# Side-chain choices for a minibinder against a PilZ domain

The binder covers a surface of β-strands and adjoining loops on its target, a bacterial PilZ domain-containing protein. Aromatic and aliphatic side chains lie there among polar and charged ones. The binder is a helical miniprotein of 68 residues that faces this surface with helices 1 and 3.

Target sequence: MIAFGKKCPACNGHRLTARPRLSWLASLPTAQAYGCDECHQQIVVLFSLSVGIEHRHFVRKQLPPFFLVRIPGRTDQYARIKNISEGGLCFDQHYNAAPLPSRLLKLDLYNCNDGSSLEQLPAEIVTTTEQLLEINGLKTTVLNNCARFINLNQAQRKVLLSCLAQYGTAC

Starting binder sequence: PSAAERRFARNKSILDFFLGEVEDLYRRGGVSAADLKEARRDYRDFIDSGSARDFRRANRLLLRLAYN

Predicted structure:
Amino acid sequence: MIAFGKKCPACNGHRLTARPRLSWLASLPTAQAYGCDECHQQIVVLFSLSVGIEHRHFVRKQLPPFFLVRIPGRTDQYARIKNISEGGLCFDQHYNAAPLPSRLLKLDLYNCNDGSSLEQLPAEIVTTTEQLLEINGLKTTVLNNCARFINLNQAQRKVLLSCLAQYGTAC
Amino acid sequence: PSAAERRFARNKSILDFFLGEVEDLYRRGGVSAADLKEARRDYRDFIDSGSARDFRRANRLLLRLAYN
């Protein structure tokens, strides 16, 4: 994907953040790497062209609060979804929740309003951070887990994209 | 177990999760005693009937009380 001028070729946005030079571009001294602040597309600007690179960043969206993630195990755990994209999700657990059974998980996405589900999504926990949230005026410490999906099959991806299109809203 | 029994167990576990959140908020002053009583009544109605209608009623109230 190519655009004229210094702008994102995916979304036409002009807010670009400079990135460290990519090592494989070392032979192209006029090439400068950027990330799009709007859609997170990786971009190389060379001369007066902006070229999208195939390391895609997916836009994070929120789902309605009736969506839960279930972590199957000896005892199932449930968590609220902080945000979600085609490439992964972040979910919040109570500070004192039982440890996740593994860094590699199969997650179920449940719509508790209509009972529909997308089950057994392979995912890898990438980061876990403590965060302070305010719920009903009360400060609550949560563990925010961010996971990436691993090799979703075509059917899983289709259902996920449909869910994001139907229920997803901008963060 | 039958499909209906699995569905009931799943629906109960979902309500247990949200009810636990609401009870924690009640202990910390974020939910009124009257609202908790109503939520517990709707939960009991689902336990007694197992119906989808009672599940949705209990779930909607619990979500409203536990809203992030």

All structures and binding changes here come from computer predictions of the interface, not from measurements. Each step makes one substitution in the template, meaning the best binder so far, and compares the variant with it.

## Step 1

Problem: What happens when p.Ile14Trp puts a much larger side chain on binder helix 1?

Solution: Computed binding goes down. Binder Ile14 rests against target Tyr110 and Cys112, whereas the tryptophan variant cannot be placed reliably. The indole may be too bulky for this space.

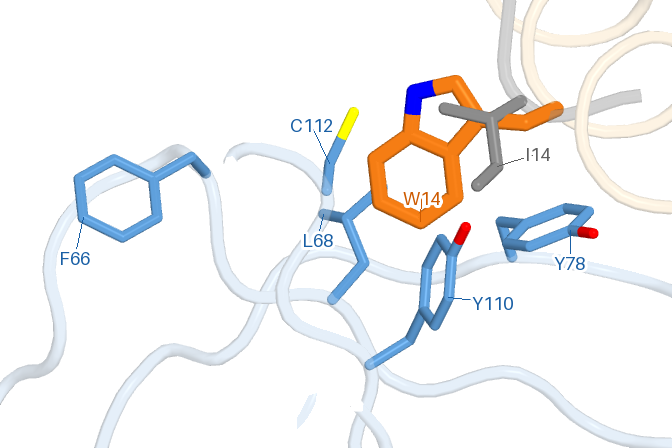
Close-up of p.Ile14Trp, with the old side chain gray, the new one orange, and target residues including Tyr110 and Cys112 blue. Here and below, any dashes link polar atoms that lie close in one sampled model; a bond that most other predictions lack is treated as absent in the text.

## Step 2

Problem: Can an aromatic ring replace a positive charge further along helix 1, as in p.Arg28Phe?

Solution: The variant underperforms in silico. Binder Arg28 lies along target Leu138 and hydrogen-bonds to Thr140 and the Lys139 backbone. A phenyl ring cannot supply those bonds, which may explain why no dependable complex emerges.

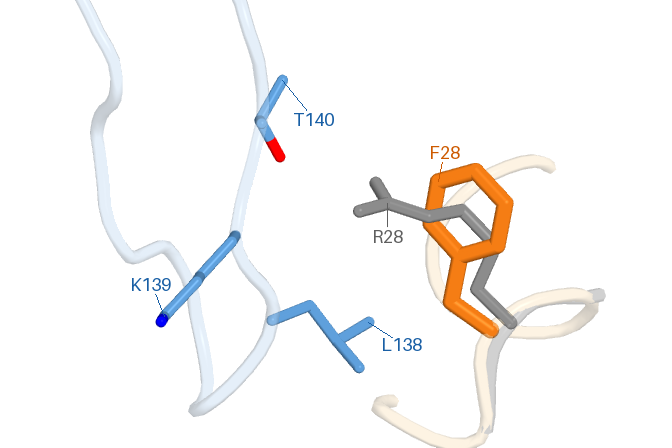
The p.Arg28Phe variant overlaid on the template's pose, beside target Leu138, Lys139 and Thr140.

## Step 3

Problem: How does p.Ile14Leu fare, changing shape while keeping size?

Solution: It is predicted to be tolerated, with about the same result as the template. Binder Leu14 keeps target Tyr110 and trades Cys112 for Tyr78. As the binder shifts, its Arg10 leaves target Tyr110 for a salt bridge with Asp76, its Ser13 loses target Tyr78, and its Phe18 and Leu63 reach target Cys112. Gains and losses appear to cancel, and Ile14 stays.

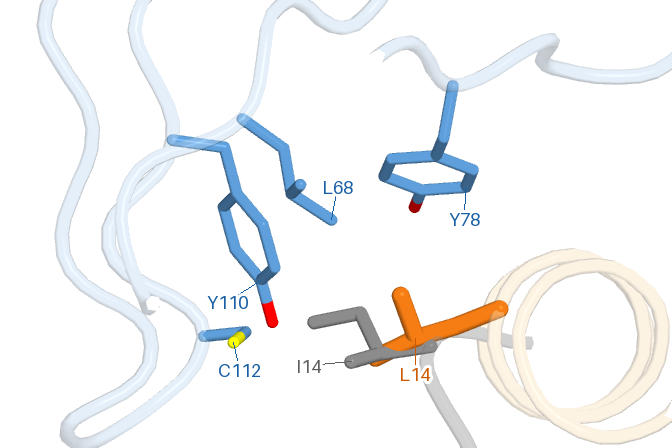
The p.Ile14Leu site among target Leu68, Tyr78, Tyr110 and Cys112.

## Step 4

Problem: What does a negative charge do on helix 1 in p.Leu25Glu?

Solution: The substitution is predicted to be damaging. Binder Leu25 sits against target Ile135 and Asn136, while the glutamate variant has no convincing placement. A carboxylate is probably a poor partner for the nonpolar isoleucine.

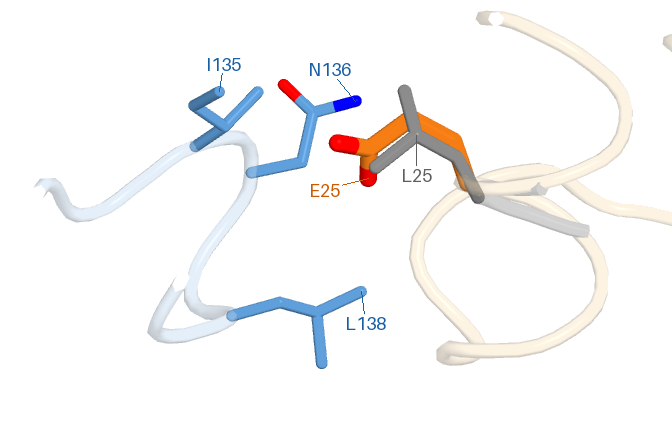
The p.Leu25Glu variant superimposed on the template's pose, with target Ile135, Asn136 and Leu138.

## Step 5

Problem: What follows when p.Asp24Ser exchanges a helix 1 carboxylate for a small hydroxyl?

Solution: Computed binding goes up, and Ser24 joins the template. Binder Asp24 has no consistent partner, and serine only grazes target Asn96. The binder repositions, bringing its Arg10 to hydrogen-bond with the target Gly115 backbone, its Phe17 to target Gln77 and its Phe18 to target Tyr78. The binder-to-target contacts Ile14–Cys112 and Phe17–Leu68 disappear, as does the Glu21–Arg80 salt bridge. The benefit may come from this rearrangement more than from serine's own contact.

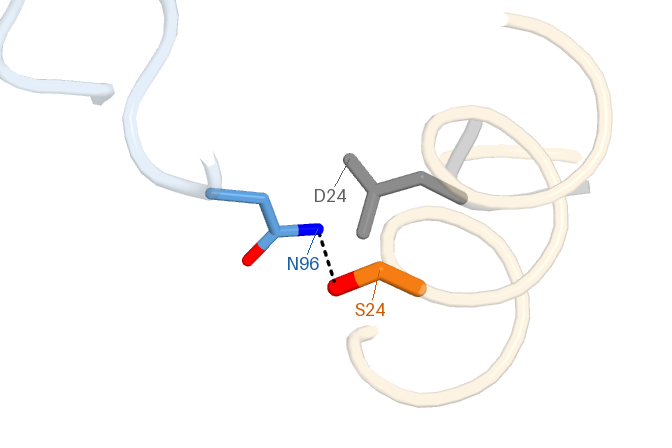
The p.Asp24Ser site beside target Asn96.

## Step 6

Problem: Does p.Arg28Trp, offering a ring with a hydrogen-bond donor, help or hurt?

Solution: The variant scores far below the template. Binder Arg28 contacts target Leu138 and bonds to the Lys139 backbone; with tryptophan, the binding arrangement is uncertain. A rigid indole probably cannot reproduce arginine's flexible reach.

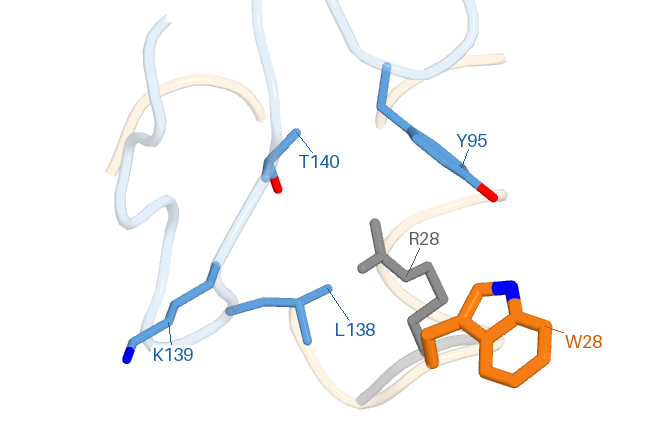
The p.Arg28Trp variant laid over the template's pose, near target Tyr95, Leu138, Lys139 and Thr140.

## Step 7

Problem: How does the middle of helix 1 respond to an acid in p.Phe17Glu?

Solution: Computed binding goes down sharply. Binder Phe17 covers target Gln77 and Tyr78, and the variant yields no trustworthy complex. Losing the ring is a likely cause, perhaps compounded by repulsion from target Asp76.

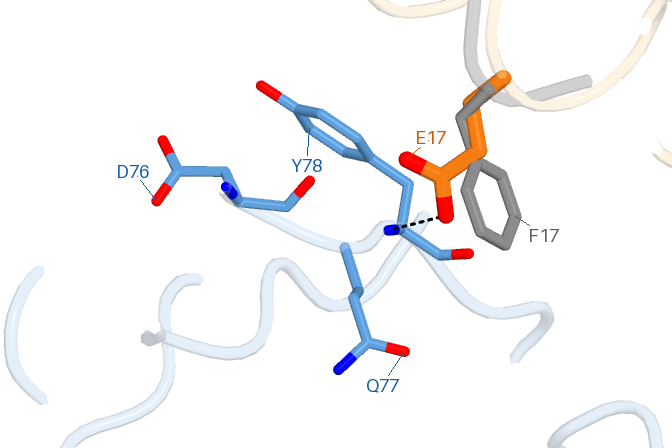
The p.Phe17Glu site with target Asp76, Gln77 and Tyr78.

## Step 8

Problem: Does moving a methyl branch matter in p.Leu25Ile?

Solution: Yes, it is predicted to be severely damaging. In this template, binder Leu25 only brushes target Ile135 and Leu138, yet its isomer leaves the binder without a reliable position. Branching near the backbone may suit the helix less well, but such light contacts do not explain the size of the loss.

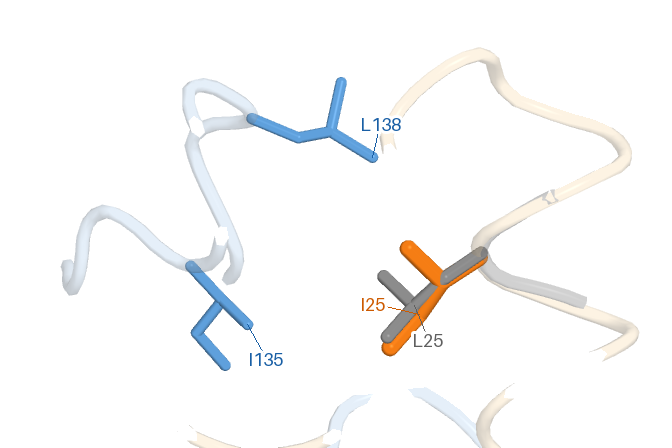
The p.Leu25Ile variant overlaid on the template's pose, with target Ile135 and Leu138.

## Step 9

Problem: What comes of adding a hydroxyl to a helix 1 ring through p.Phe18Tyr?

Solution: The variant scores below the template. Binder Phe18 nestles against target Leu68 and Tyr78; tyrosine keeps Leu68, loses Tyr78 and hydrogen-bonds to the target Pro65 backbone. The binder moves, recovering the contacts lost in step 5 but giving up the binder-to-target pairs Ile14–Tyr78, Phe17–Gln77 and Phe55–Cys112. Accommodating the hydroxyl seems to cost more than its bond returns.

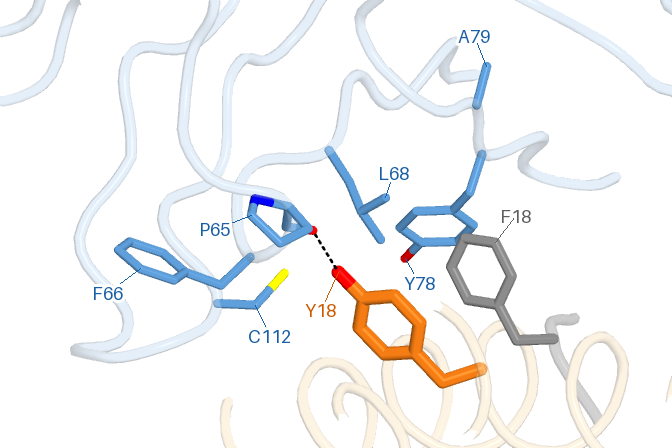
The p.Phe18Tyr site with target residues including Pro65, Leu68 and Tyr78.

## Step 10

Problem: How does a smaller, polar ring perform in p.Phe17His?

Solution: It outperforms phenylalanine in silico, and His17 is carried forward with Ser24. Histidine preserves the packing against target Gln77 and Tyr78 and adds a hydrogen bond to the Tyr78 backbone. Elsewhere, binder Ile14 gains target Tyr110, while binder Leu65 loses its backbone bond to target Asn136. A ring that both packs and bonds plausibly suits this strand's accessible backbone.

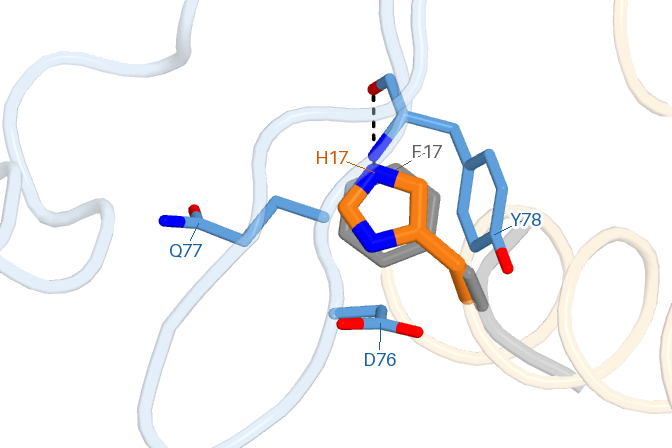
The p.Phe17His site beside target Asp76, Gln77 and Tyr78.

## Step 11

Problem: What is the effect of trimming a side chain to a methyl group with p.Phe18Ala?

Solution: Computed binding falls steeply. Binder Phe18 spans target Leu68 and Tyr78, and without its ring no credible complex is predicted. Alanine presumably leaves this hydrophobic patch unfilled.

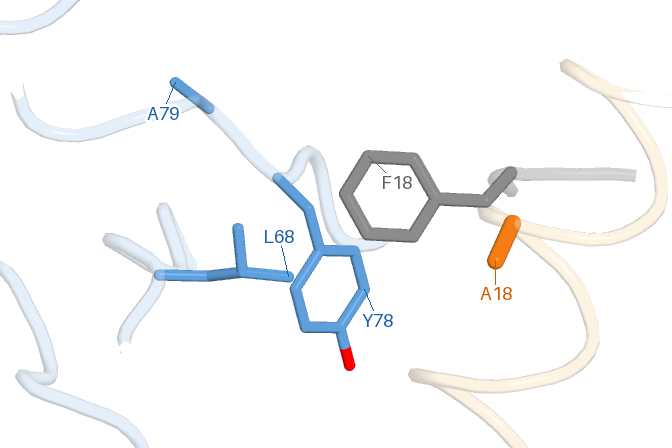
The p.Phe18Ala site with target Leu68, Tyr78 and Ala79.

## Step 12

Problem: Can a short amide serve early in helix 1, as in p.Arg10Asn?

Solution: The variant underperforms badly in silico. Binder Arg10 leans on target Tyr110 and bonds to the Gly115 backbone, while asparagine, apparently too short, merely skims Tyr110. Binder Ser13 also loses packing, and binder Arg56 and Tyr67 lose bonds to the target backbone, although Tyr67 gains target His94.

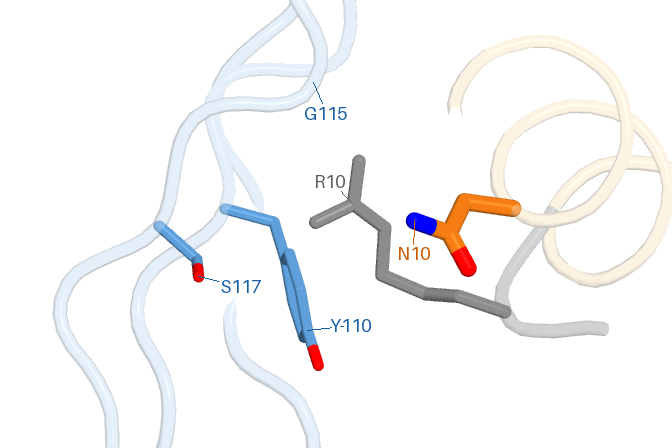
The p.Arg10Asn site near target Tyr110, Gly115 and Ser117.

## Step 13

Problem: What happens when p.Ser13Arg places a long cation on helix 1?

Solution: A large drop in computed binding follows. Binder Ser13 fits against target Tyr78 and hydrogen-bonds to it. Arginine makes only glancing contact with target Asp76 and Tyr78, and new packing of binder Tyr67 on target His94 does not compensate. This close approach seems to need a small side chain.

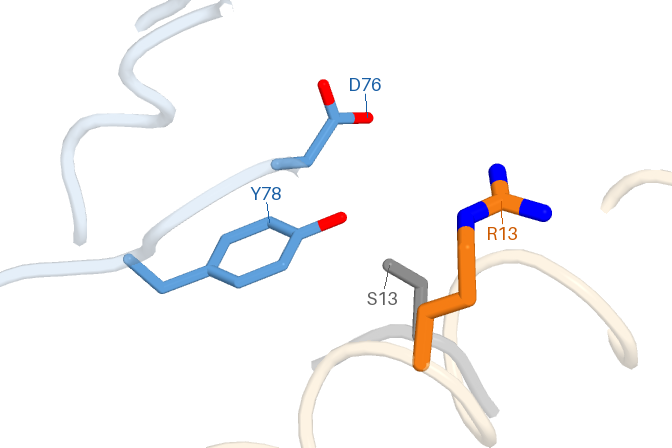
The p.Ser13Arg site with target Asp76 and Tyr78.

## Step 14

Problem: How does a shorter aliphatic side chain fare in p.Leu25Val?

Solution: It scores far below the template. Binder Leu25 meets target Ile135, whereas valine hardly reaches Leu138. Binder Ile14 also loses target Tyr110, and binder Tyr67 its bond to the target Arg80 backbone. Together with steps 4 and 8, this suggests that leucine's shape matters alongside its hydrophobicity.

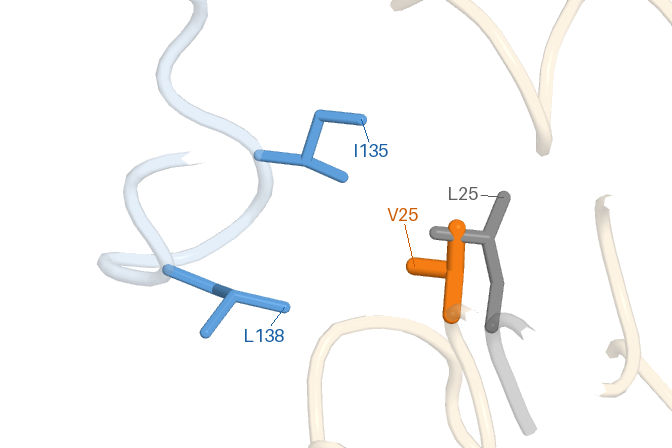
The p.Leu25Val site beside target Ile135 and Leu138.

## Step 15

Problem: What does a hydroxyl-bearing ring bring in p.Arg28Tyr?

Solution: The substitution is predicted to be highly damaging. Tyrosine retains the contact with target Leu138 but lacks arginine's hydrogen bond to target Thr140. With every ring tried here falling short, arginine's bonding or charge is probably what counts.

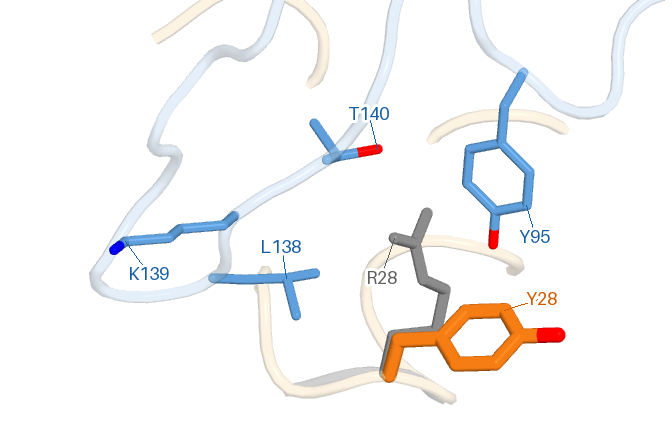
The p.Arg28Tyr site among target Tyr95, Leu138, Lys139 and Thr140.

## Step 16

Problem: How does a purely nonpolar side chain compare in p.Arg10Leu?

Solution: Computed binding goes down. Leucine keeps target Tyr110 and adds packing against Arg70 and Tyr78, but cannot make arginine's bond to the target Gly115 backbone. The extra packing may be why it suffers less than asparagine.

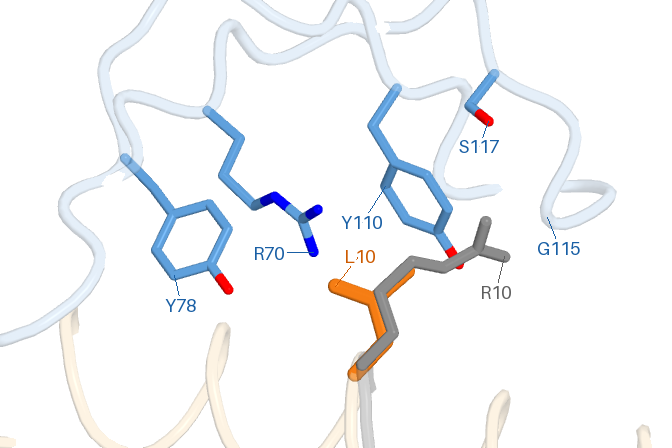
The p.Arg10Leu site with target residues including Arg70, Tyr78 and Tyr110.

## Step 17

Problem: What about a longer amide at the same position, p.Arg10Gln?

Solution: The variant scores far below the template. Glutamine stays against target Tyr110 and hydrogen-bonds to Arg70 and Tyr78, yet it too misses the target Gly115 backbone. Its new bonds apparently cannot replace arginine's reach or charge.

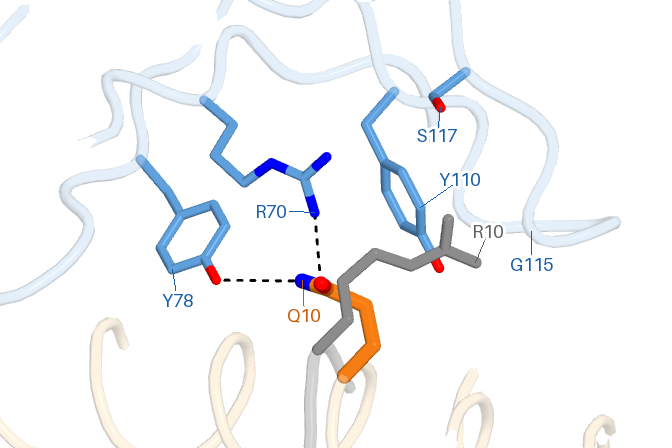
The p.Arg10Gln site near target Arg70, Tyr78, Tyr110 and Gly115.

## Step 18

Problem: What results when p.Phe55Glu swaps a ring for an acid on binder helix 3?

Solution: Computed binding goes down markedly. Binder Phe55 presses against target Cys112, which glutamate scarcely contacts. The binder-to-target contacts His17–Gln77 and Leu25–Ile135 vanish too, along with binder Arg56's bond to the target Asn113 backbone. The ring may help seat both helices.

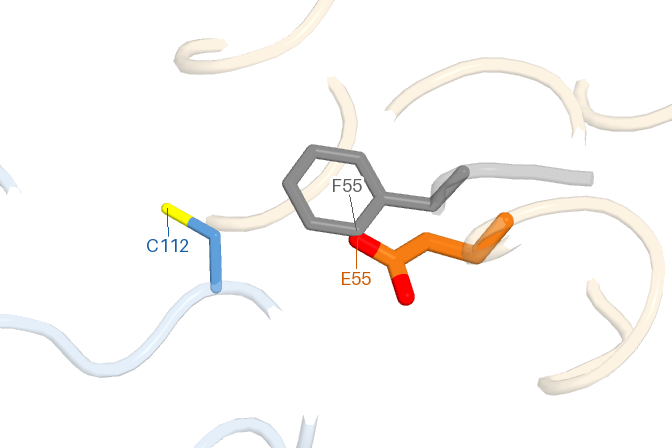
The p.Phe55Glu site beside target Cys112.

## Step 19

Problem: What results when p.Glu21Ile swaps an acid for a hydrocarbon on binder helix 1?

Solution: The substitution is predicted to be advantageous and enters the template. Binder Glu21 touches target His94 and hydrogen-bonds to it; isoleucine keeps only the packing. Meanwhile, binder Tyr67 gains contact with target Asp92 and His94. Avoiding a partly buried charge and improving nearby packing may outweigh the lost bond.

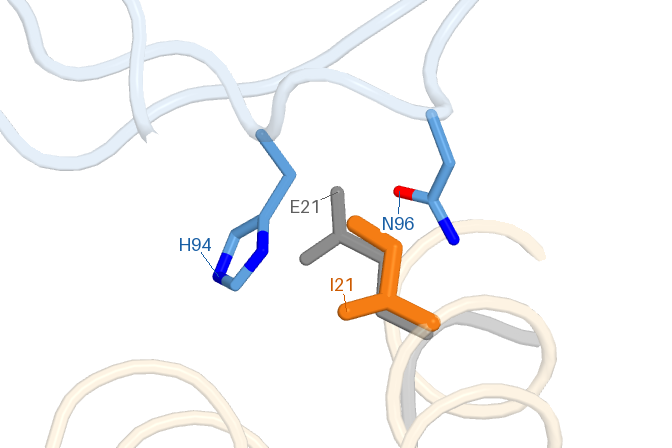
The p.Glu21Ile site with target His94 and Asn96.

## The resulting design

The best design of the series combines p.Asp24Ser, p.Phe17His and p.Glu21Ile. It scores far above the starting binder in silico, and its interface is predicted with confidence.

Final binder sequence: PSAAERRFARNKSILDHFLGIVESLYRRGGVSAADLKEARRDYRDFIDSGSARDFRRANRLLLRLAYN

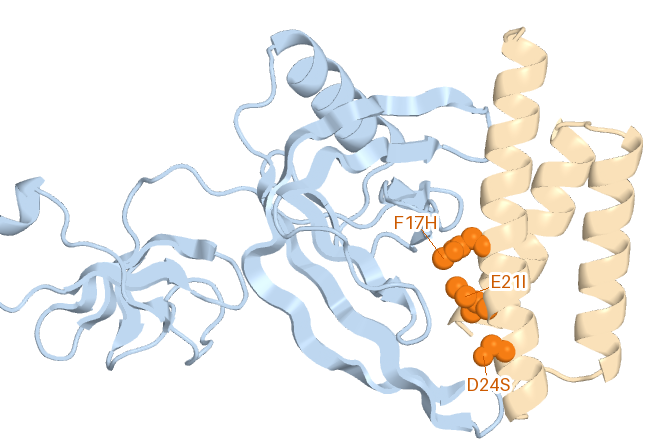
The whole final complex, with the target pale blue, the binder pale orange, and side chains that differ from the start as orange spheres.

## What this target wants from a binder

The predictions favor a helix 1 that gathers around target Tyr78. That means a small hydrogen-bonding serine at binder position 13, isoleucine or leucine at 14, a ring at 17 (preferably histidine, which also bonds to the backbone) and phenylalanine at 18. Arginines at binder positions 10 and 28 flank this core, each combining packing with hydrogen bonding.

Further along the helix from the core, the preferred binder residues are nonpolar Ile21 against target His94, small neutral Ser24 by target Asn96, and Leu25 against target Ile135. On helix 3, Phe55 is favored over an acid beside target Cys112. Binder Arg56, Leu63 and Tyr67 also make contacts, though no substitution tests them.

The predictions argue against acids at binder positions 17, 25 and 55, bulky replacements at 13 and 14, and alanine or tyrosine at 18. They also disfavor β-branched residues at 25, aromatic rings at 28 and shorter neutral side chains at 10. An added hydrogen bond is no guarantee of better computed binding, so weigh it against the contacts it displaces.